User: The target is a bacterial PIN domain-containing protein: MQYLLDTHTFLWFVNDSDEIPEQLFNLLESDVDLLLSIASLWEIAIKVNIGKLILPKLYTNFISEQTQLNDIEILPISLEHLNLISTLPPYHKDPFDRLIIAQSLVENLIVISKDSAFDDYNITRLGQLSS

The starting binder is this nanobody: EVQLVESGGGLVQPGRSLTLSCAASGFTSNIFSAGWYRQAPGKQRELVAAIWGSMTDYADSVKGRFTISRDNAKNSIYLQMNSLRPEDTALYYCAATDRSSIFAVYWGQGTQVTVSS

Co-folded model of the target and the binder:
């Protein structure tokens, strides 16, 4: 099973945050295949640059360390992903989320996110991230 | 209203210690991540120490001398500053995020640390 983490889920997971329910946390620590979009890495870089996110260390060190420790594969952007975005209905306007949606559809991935707005696109979402 | 309030700054002699405190109020949840920053006159603000869940890290210039810590019961973060040097003189700022809103960083007003004989 391959799971695509959205940006918030990645950050909560590596923080050991209670925002991730225990059942979901155990799944993410199991032998499943975890993916993180390069779009999420781009969003994190922007948020750090504009002072909207505090990381415990230099961005590149944090990302490389956390993806390696948690066996998270970085999913690059392909032209197929971008082609789908060009016709993707505008139900969701956040460009980072739109790219995650397109990658999920093209690569047939289960998205881990508490954002129910993803459901408008007929993707498979695993969404119980708090309670 | 969310507020961060720093305290514990002052004038100290080289080689001495200070503890800075930062109390968070108005958060809907616990602190998710936090950092201490400093800005000396004429210099850019720099990250001194950060805490992220259980991970901590420090600027090279303070490693081994400064320790960041957190008290979740008091919703507070601390900076223990040992072996202070004149180049540690700066205005020290606390910054933190609420666990439920990780892209909303709040800042304190700053507390002055002056290391001088």
């Amino acid at each position: 099973m391959q799971y695509l983490l959205d940006t918030h889920t990645f950050l909560w997971f590596v923080n050991d945050s209670d925002e991730i329910p225990e059942q979901l946390f155990n799944l993410l620590e199991s032998d499943v295949d975890l993916l993180l979009s390069i779009a999420s890495l781009w969003e994190i870089a922007i948020k750090v640059n504009i002072g909207k996110l505090i990381l415990p260390k230099l961005y590149t060190n944090f990302i490389s360390e956390q993806t390696q420790l948690n066996d998270i594969e970085i999913l690059p952007i392909s032209l197929e992903h971008l082609n789908l975005i060009s016709t993707l209905p505008p139900y969701h306007k956040d460009p980072f989320d739109r790219l995650i949606i397109a990658q999920s559809l093209v690569e047939n991935l289960i998205v881990i996110s508490k954002d129910s707005a993803f459901d408008d696109y007929n993707i498979t979402r695993l969404g119980q991230l708090s309670s | 209203e969310v507020q961060l309030v720093e305290s514990g700054g002052g004038l100290v002699q080289p080689g001495r210690s200070l503890t800075l405190s930062c109390a968070a109020s108005g958060f809907t949840s616990n602190i998710f991540s936090a950092g201490w920053y400093r800005q000396a006159p004429g210099k850019q603000r720099e990250l001194v120490a950060a805490i992220w869940g259980s991970m901590t890290d420090y600027a090279d210039s303070v490693k081994g001398r400064f320790t960041i810590s957190r008290d979740n019961a008091k919703n507070s973060i601390y900076l223990q500053m040992n072996s202070l040097r004149p180049e540690d003189t700066a205005l020290y700022y606390c910054a933190a995020t609420d666990r439920s809103s990780i892209f909303a960083v709040y800042w304190g007003q700053g507390t002055q640390v002056t290391v001088s004989s």

Where do they meet?

Advisor: The nanobody's binding loops, CDR1 to CDR3, cover a helical stretch of the target bearing His8, Leu11, Trp12, Val14 and Asn15, and a loop from Gly51 to Pro56. Target Phe62 adds nonpolar surface, while Asp18 and Glu19 form an acidic patch. Numbering is sequential along each chain and follows no antibody scheme. Both the structures and the effects on binding are computational predictions, not measured in any experiment.

User: What do F32L in CDR1 and M55T in CDR2 do together?

Advisor: They are expected to reduce affinity, so the start remains the running best. Binder Phe32 lies against target Leu11, Trp12 and Asn15 and makes a backbone hydrogen bond to Asn15, whereas leucine merely rests on Asn15. Binder Met55 touches target Pro56, but the shorter threonine finds no steady partner. Lost nonpolar contact probably explains the result, though neither mutation can be blamed alone.

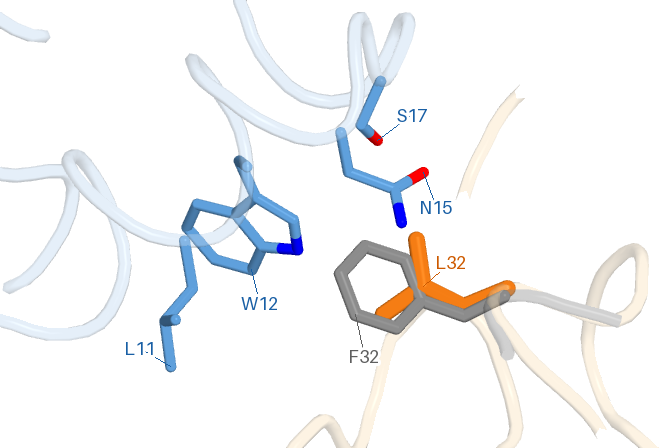
F32L, with the old side chain gray, the new one orange, and target Leu11, Trp12, Asn15 and Ser17 blue. Only one of the repeated predictions is pictured each time, with dashes for its possible hydrogen bonds; the text counts only contacts that most of the models share.

User: What about D57G in CDR2?

Advisor: It is a predicted gain and becomes the running best. Binder Asp57 sits against target Lys57, while glycine only grazes target Pro56, and binder Val105 loses touch with target Leu53. These contacts do not explain the improvement.

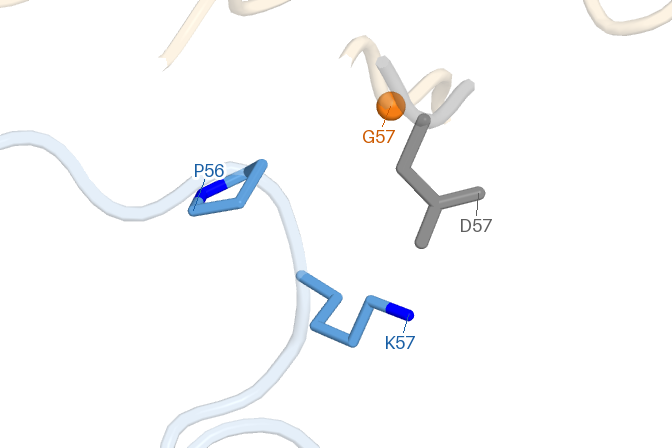
D57G beside target Pro56 and Lys57.

User: And G53D, in the same loop?

Advisor: Predicted affinity is about the same, and the mutation is not kept. Binder Gly53 brushes target Asn15, and aspartate forms a backbone hydrogen bond to it. Binder Trp52 and Ser54 also gain hydrogen bonds, but Trp52 loses its packing with target Leu11, Val14 and Leu53, which may cancel the benefit.

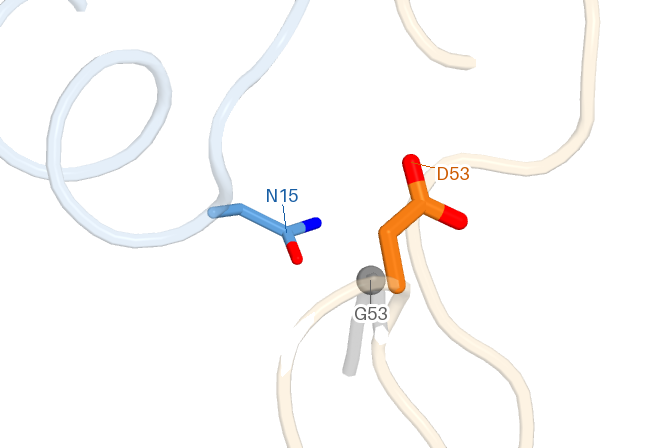
G53D beside target Asn15.

User: How does I102Y in CDR3 fare?

Advisor: This design is a poorer predicted binder, so isoleucine stays. Both side chains meet target His8 and Leu11. Tyrosine adds a hydrogen bond to His8, but neighboring binder Phe103 loses its contact with that histidine. The larger ring may disturb its neighbor at a cost the new bond cannot repay.

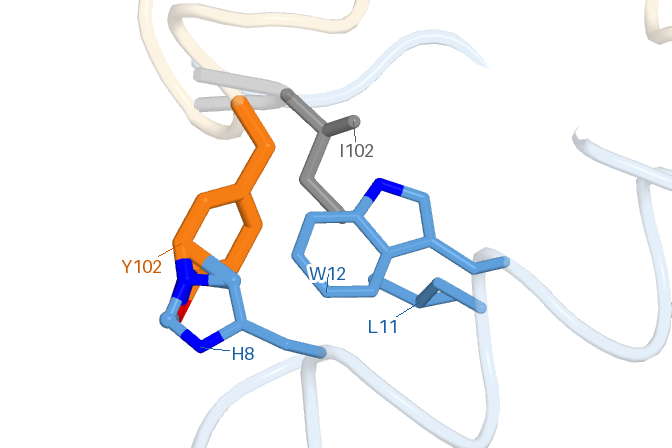
I102Y with target His8, Leu11 and Trp12.

User: What happens with R99G, also in CDR3?

Advisor: It is expected to enhance affinity and joins D57G in the running best. Binder Arg99 forms a salt bridge with target Asp18 and touches Glu19. Glycine gives these up but keeps the backbone hydrogen bond to target Trp12. Meanwhile, binder Ser29 and Asn30 gain hydrogen bonds to target Glu19 and Asp18, respectively. Removing the long arginine may let CDR1 reach the acidic patch.

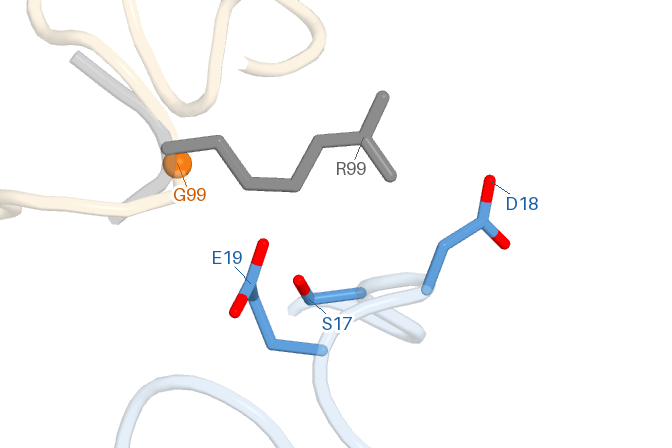
R99G near target Ser17, Asp18 and Glu19.

User: Suppose W52F in CDR2 comes with T97S in CDR3?

Advisor: The pair is predicted to be advantageous, and both are carried forward. Binder Phe52 retains tryptophan's contacts with target Val14, Asn15, Leu55, Pro56 and Phe62, while letting go of Leu11 and Leu53. Elsewhere, binder Ser33 settles against target Ile54, and binder Phe32 leaves target Ser17. Neither residue at binder position 97 steadily touches the target. The smaller ring may fit this mostly nonpolar patch more comfortably, but its effect cannot be separated from that of T97S.

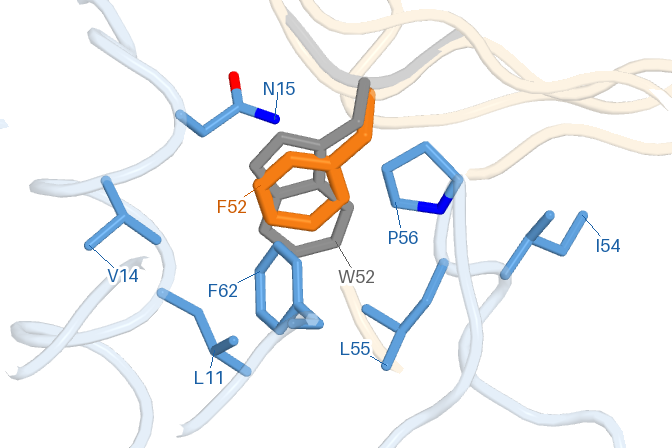
W52F among target Leu11, Val14, Asn15, Ile54, Leu55, Pro56 and Phe62.

User: What does A104K in CDR3 do?

Advisor: It is predicted to be tolerated, without displacing the running best. Like alanine, lysine only skims target Lys52, so the added charge seems to matter little.

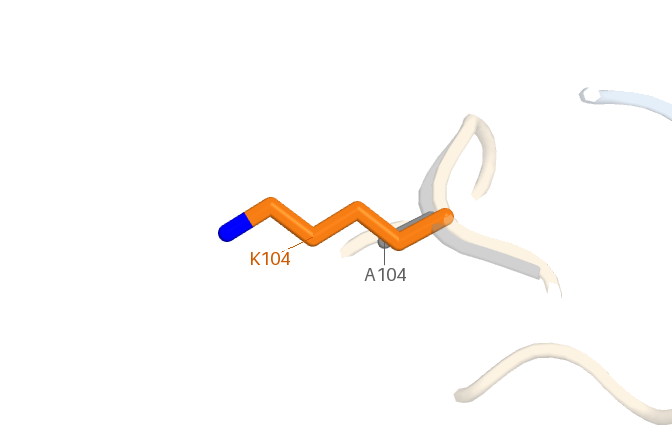
A104K, with no target residue close enough to be drawn.

User: And S33Q in CDR1 combined with F52M in CDR2?

Advisor: Little change in affinity is expected, and neither is kept. Binder Gln33 preserves serine's hydrogen bond to the backbone of target Ile54, adds another to the backbone of Lys52, and touches Leu53. Binder Met52 also reaches Leu53 but loses the ring's contacts with target Val14 and Phe62. Among other shifts, binder Phe32 loses its backbone bond to target Asn15. Gains and losses may balance, though the separate effects are unknown.

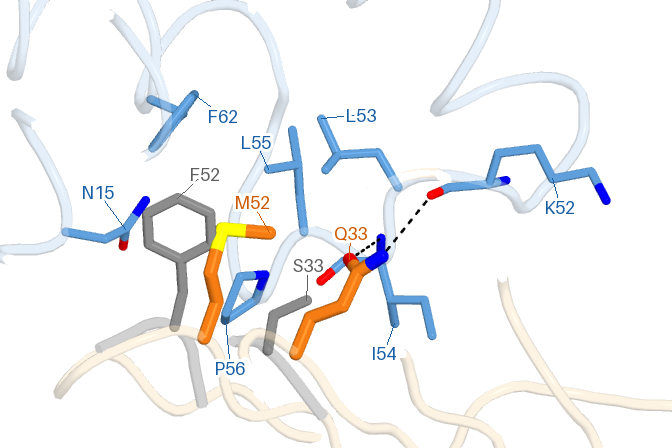
S33Q and F52M with target Asn15, Lys52 through Pro56, and Phe62.

User: How about S100D in CDR3?

Advisor: The prediction is neutral, so serine stays. Either residue has only a glancing contact with target Glu19, perhaps too little for like charges to repel appreciably.

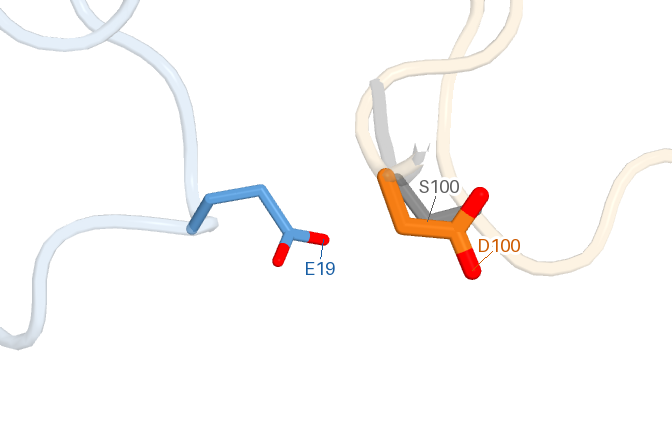
S100D near target Glu19.

User: What comes of A96S, near the start of CDR3?

Advisor: It yields a comparable predicted binder and is set aside. Alanine and serine both scarcely reach target Ile54. Binder Ser33 loses its packing against that residue, at no apparent cost.

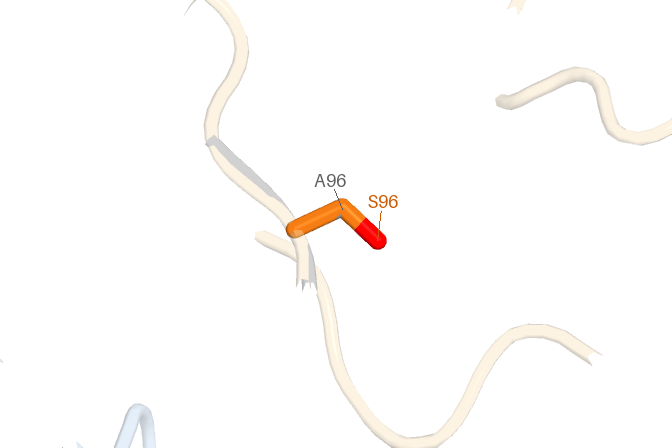
A96S, with no target residue near enough to be shown.

User: What is the effect of N30R in CDR1?

Advisor: There is no clear predicted gain or loss, and asparagine remains. The hydrogen bond from binder Asn30 to target Asp18 becomes a salt bridge. The costs of shedding water and restraining a flexible arginine may offset the added attraction.

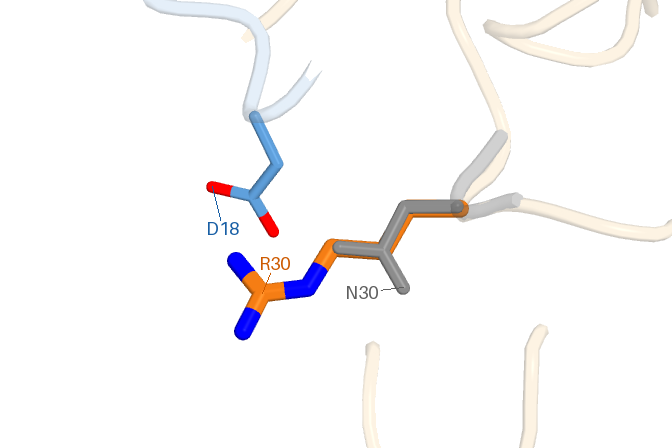
N30R beside target Asp18.

User: And V105L in CDR3?

Advisor: Affinity is expected to hold steady, leaving the running best as it is. Binder Val105 leans on target Lys52, and leucine extends to Ile54 as well. Binder Tyr37 also meets that isoleucine while binder Ser33 loses its packing there, so contact may simply be redistributed.

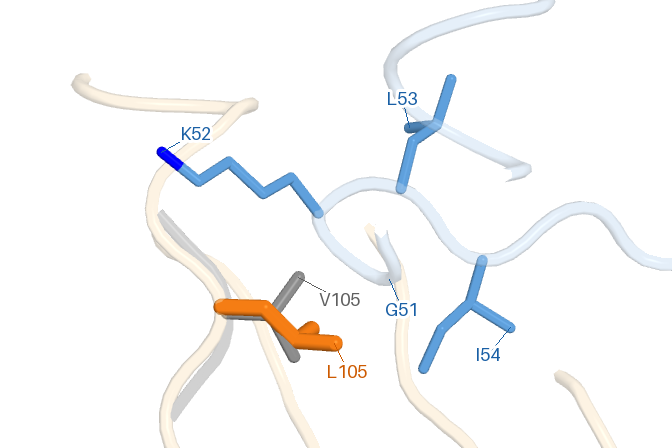
V105L alongside target Gly51, Lys52, Leu53 and Ile54.

User: What does F52Q in CDR2 do?

Advisor: It is predicted to be damaging, so phenylalanine is retained. Glutamine hydrogen-bonds to target Asn15 and the backbone of Ile54, but gives up the ring's contacts with Val14, Leu55 and Phe62. Despite some new contacts elsewhere, binder Asn30, Phe32 and Ser33 all lose hydrogen bonds to the target. A polar amide seems a poor substitute for nonpolar bulk here, and it may unsettle CDR1 too.

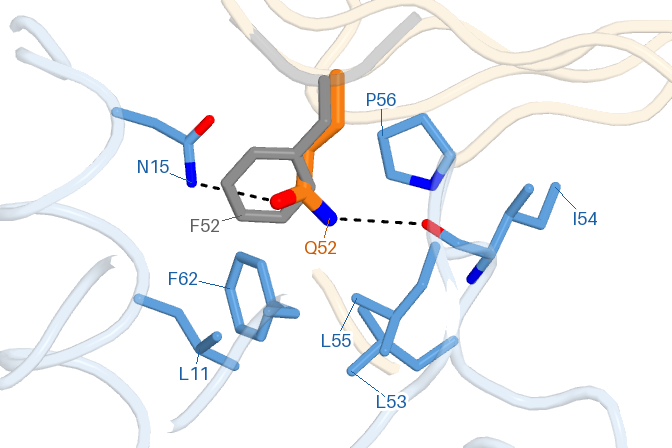
F52Q among target Leu11, Asn15, Leu53 through Pro56, and Phe62.

User: How does A95V, at the base of CDR3, compare?

Advisor: It is roughly level with the running best in predicted affinity and is not adopted. Valine rests against target Ile54, which alanine hardly reaches, but binder Ser33 loses its packing on the same residue. This looks like an even exchange.

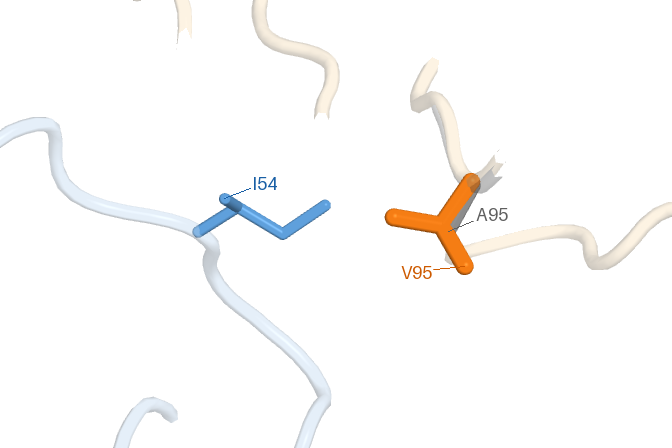
A95V beside target Ile54.

User: What about F52Y in CDR2?

Advisor: Tyrosine is predicted to be tolerated, with no advantage, so phenylalanine stays. It keeps the contacts with target Val14, Asn15, Leu55, Pro56 and Phe62, and adds a hydrogen bond to the backbone of Leu11. Taken with the glutamine design, this suggests that covering the nonpolar patch matters more than adding hydrogen bonds there.

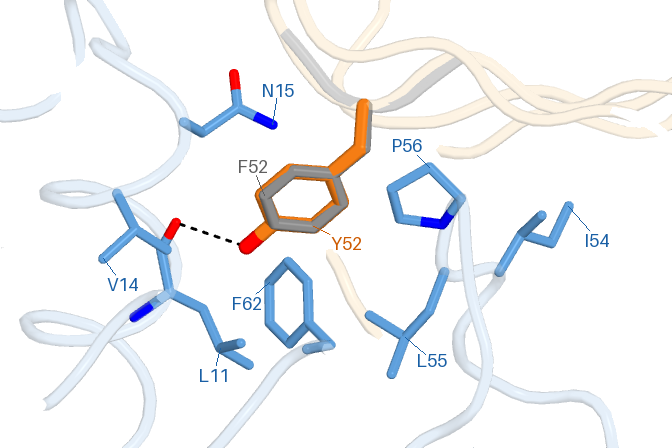
F52Y among target Leu11, Val14, Asn15, Ile54, Leu55, Pro56 and Phe62.

User: Which design is best overall?

Advisor: The one carrying W52F, D57G, T97S and R99G is a far better predicted binder than the start, and its interface is modeled with confidence. Its sequence is: EVQLVESGGGLVQPGRSLTLSCAASGFTSNIFSAGWYRQAPGKQRELVAAIFGSMTGYADSVKGRFTISRDNAKNSIYLQMNSLRPEDTALYYCAASDGSSIFAVYWGQGTQVTVSS

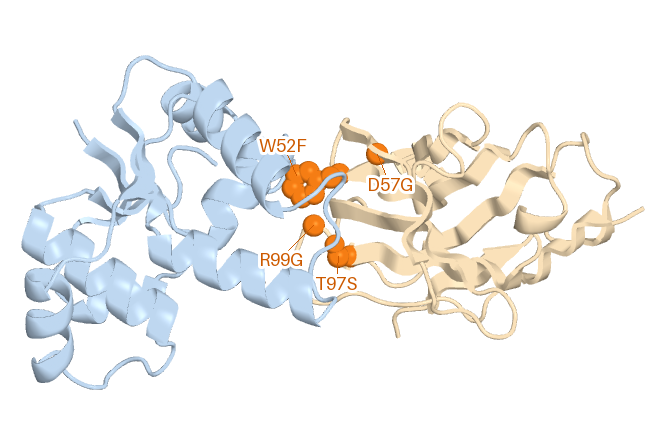
The final complex, with the target pale blue, the binder pale orange, and side chains that differ from the start as orange spheres.

User: What does this target want from a binder?

Advisor: The predictions favor a largely nonpolar core. Binder position 52 suits phenylalanine or tyrosine, covering target Val14, Leu55, Pro56 and Phe62; methionine is tolerated there alongside S33Q. Binder Phe32, Ile102 and Phe103 gather around target Leu11 and its helix, while binder Met55 lies against target Pro56, Phe62 and Gln66.

Around that core, they favor glycine at binder positions 57 and 99. Small polar side chains suffice for hydrogen bonding, with binder Ser29 and Asn30 engaging the acidic patch and Ser33 holding the backbone of target Ile54. Added charge at binder positions 30, 53, 100 or 104 brings no predicted benefit, nor does extra bulk at 95 or 105. The predictions argue against glutamine at 52, tyrosine at 102, and shrinking 32 and 55 together, each of which sacrifices some of the core's packing.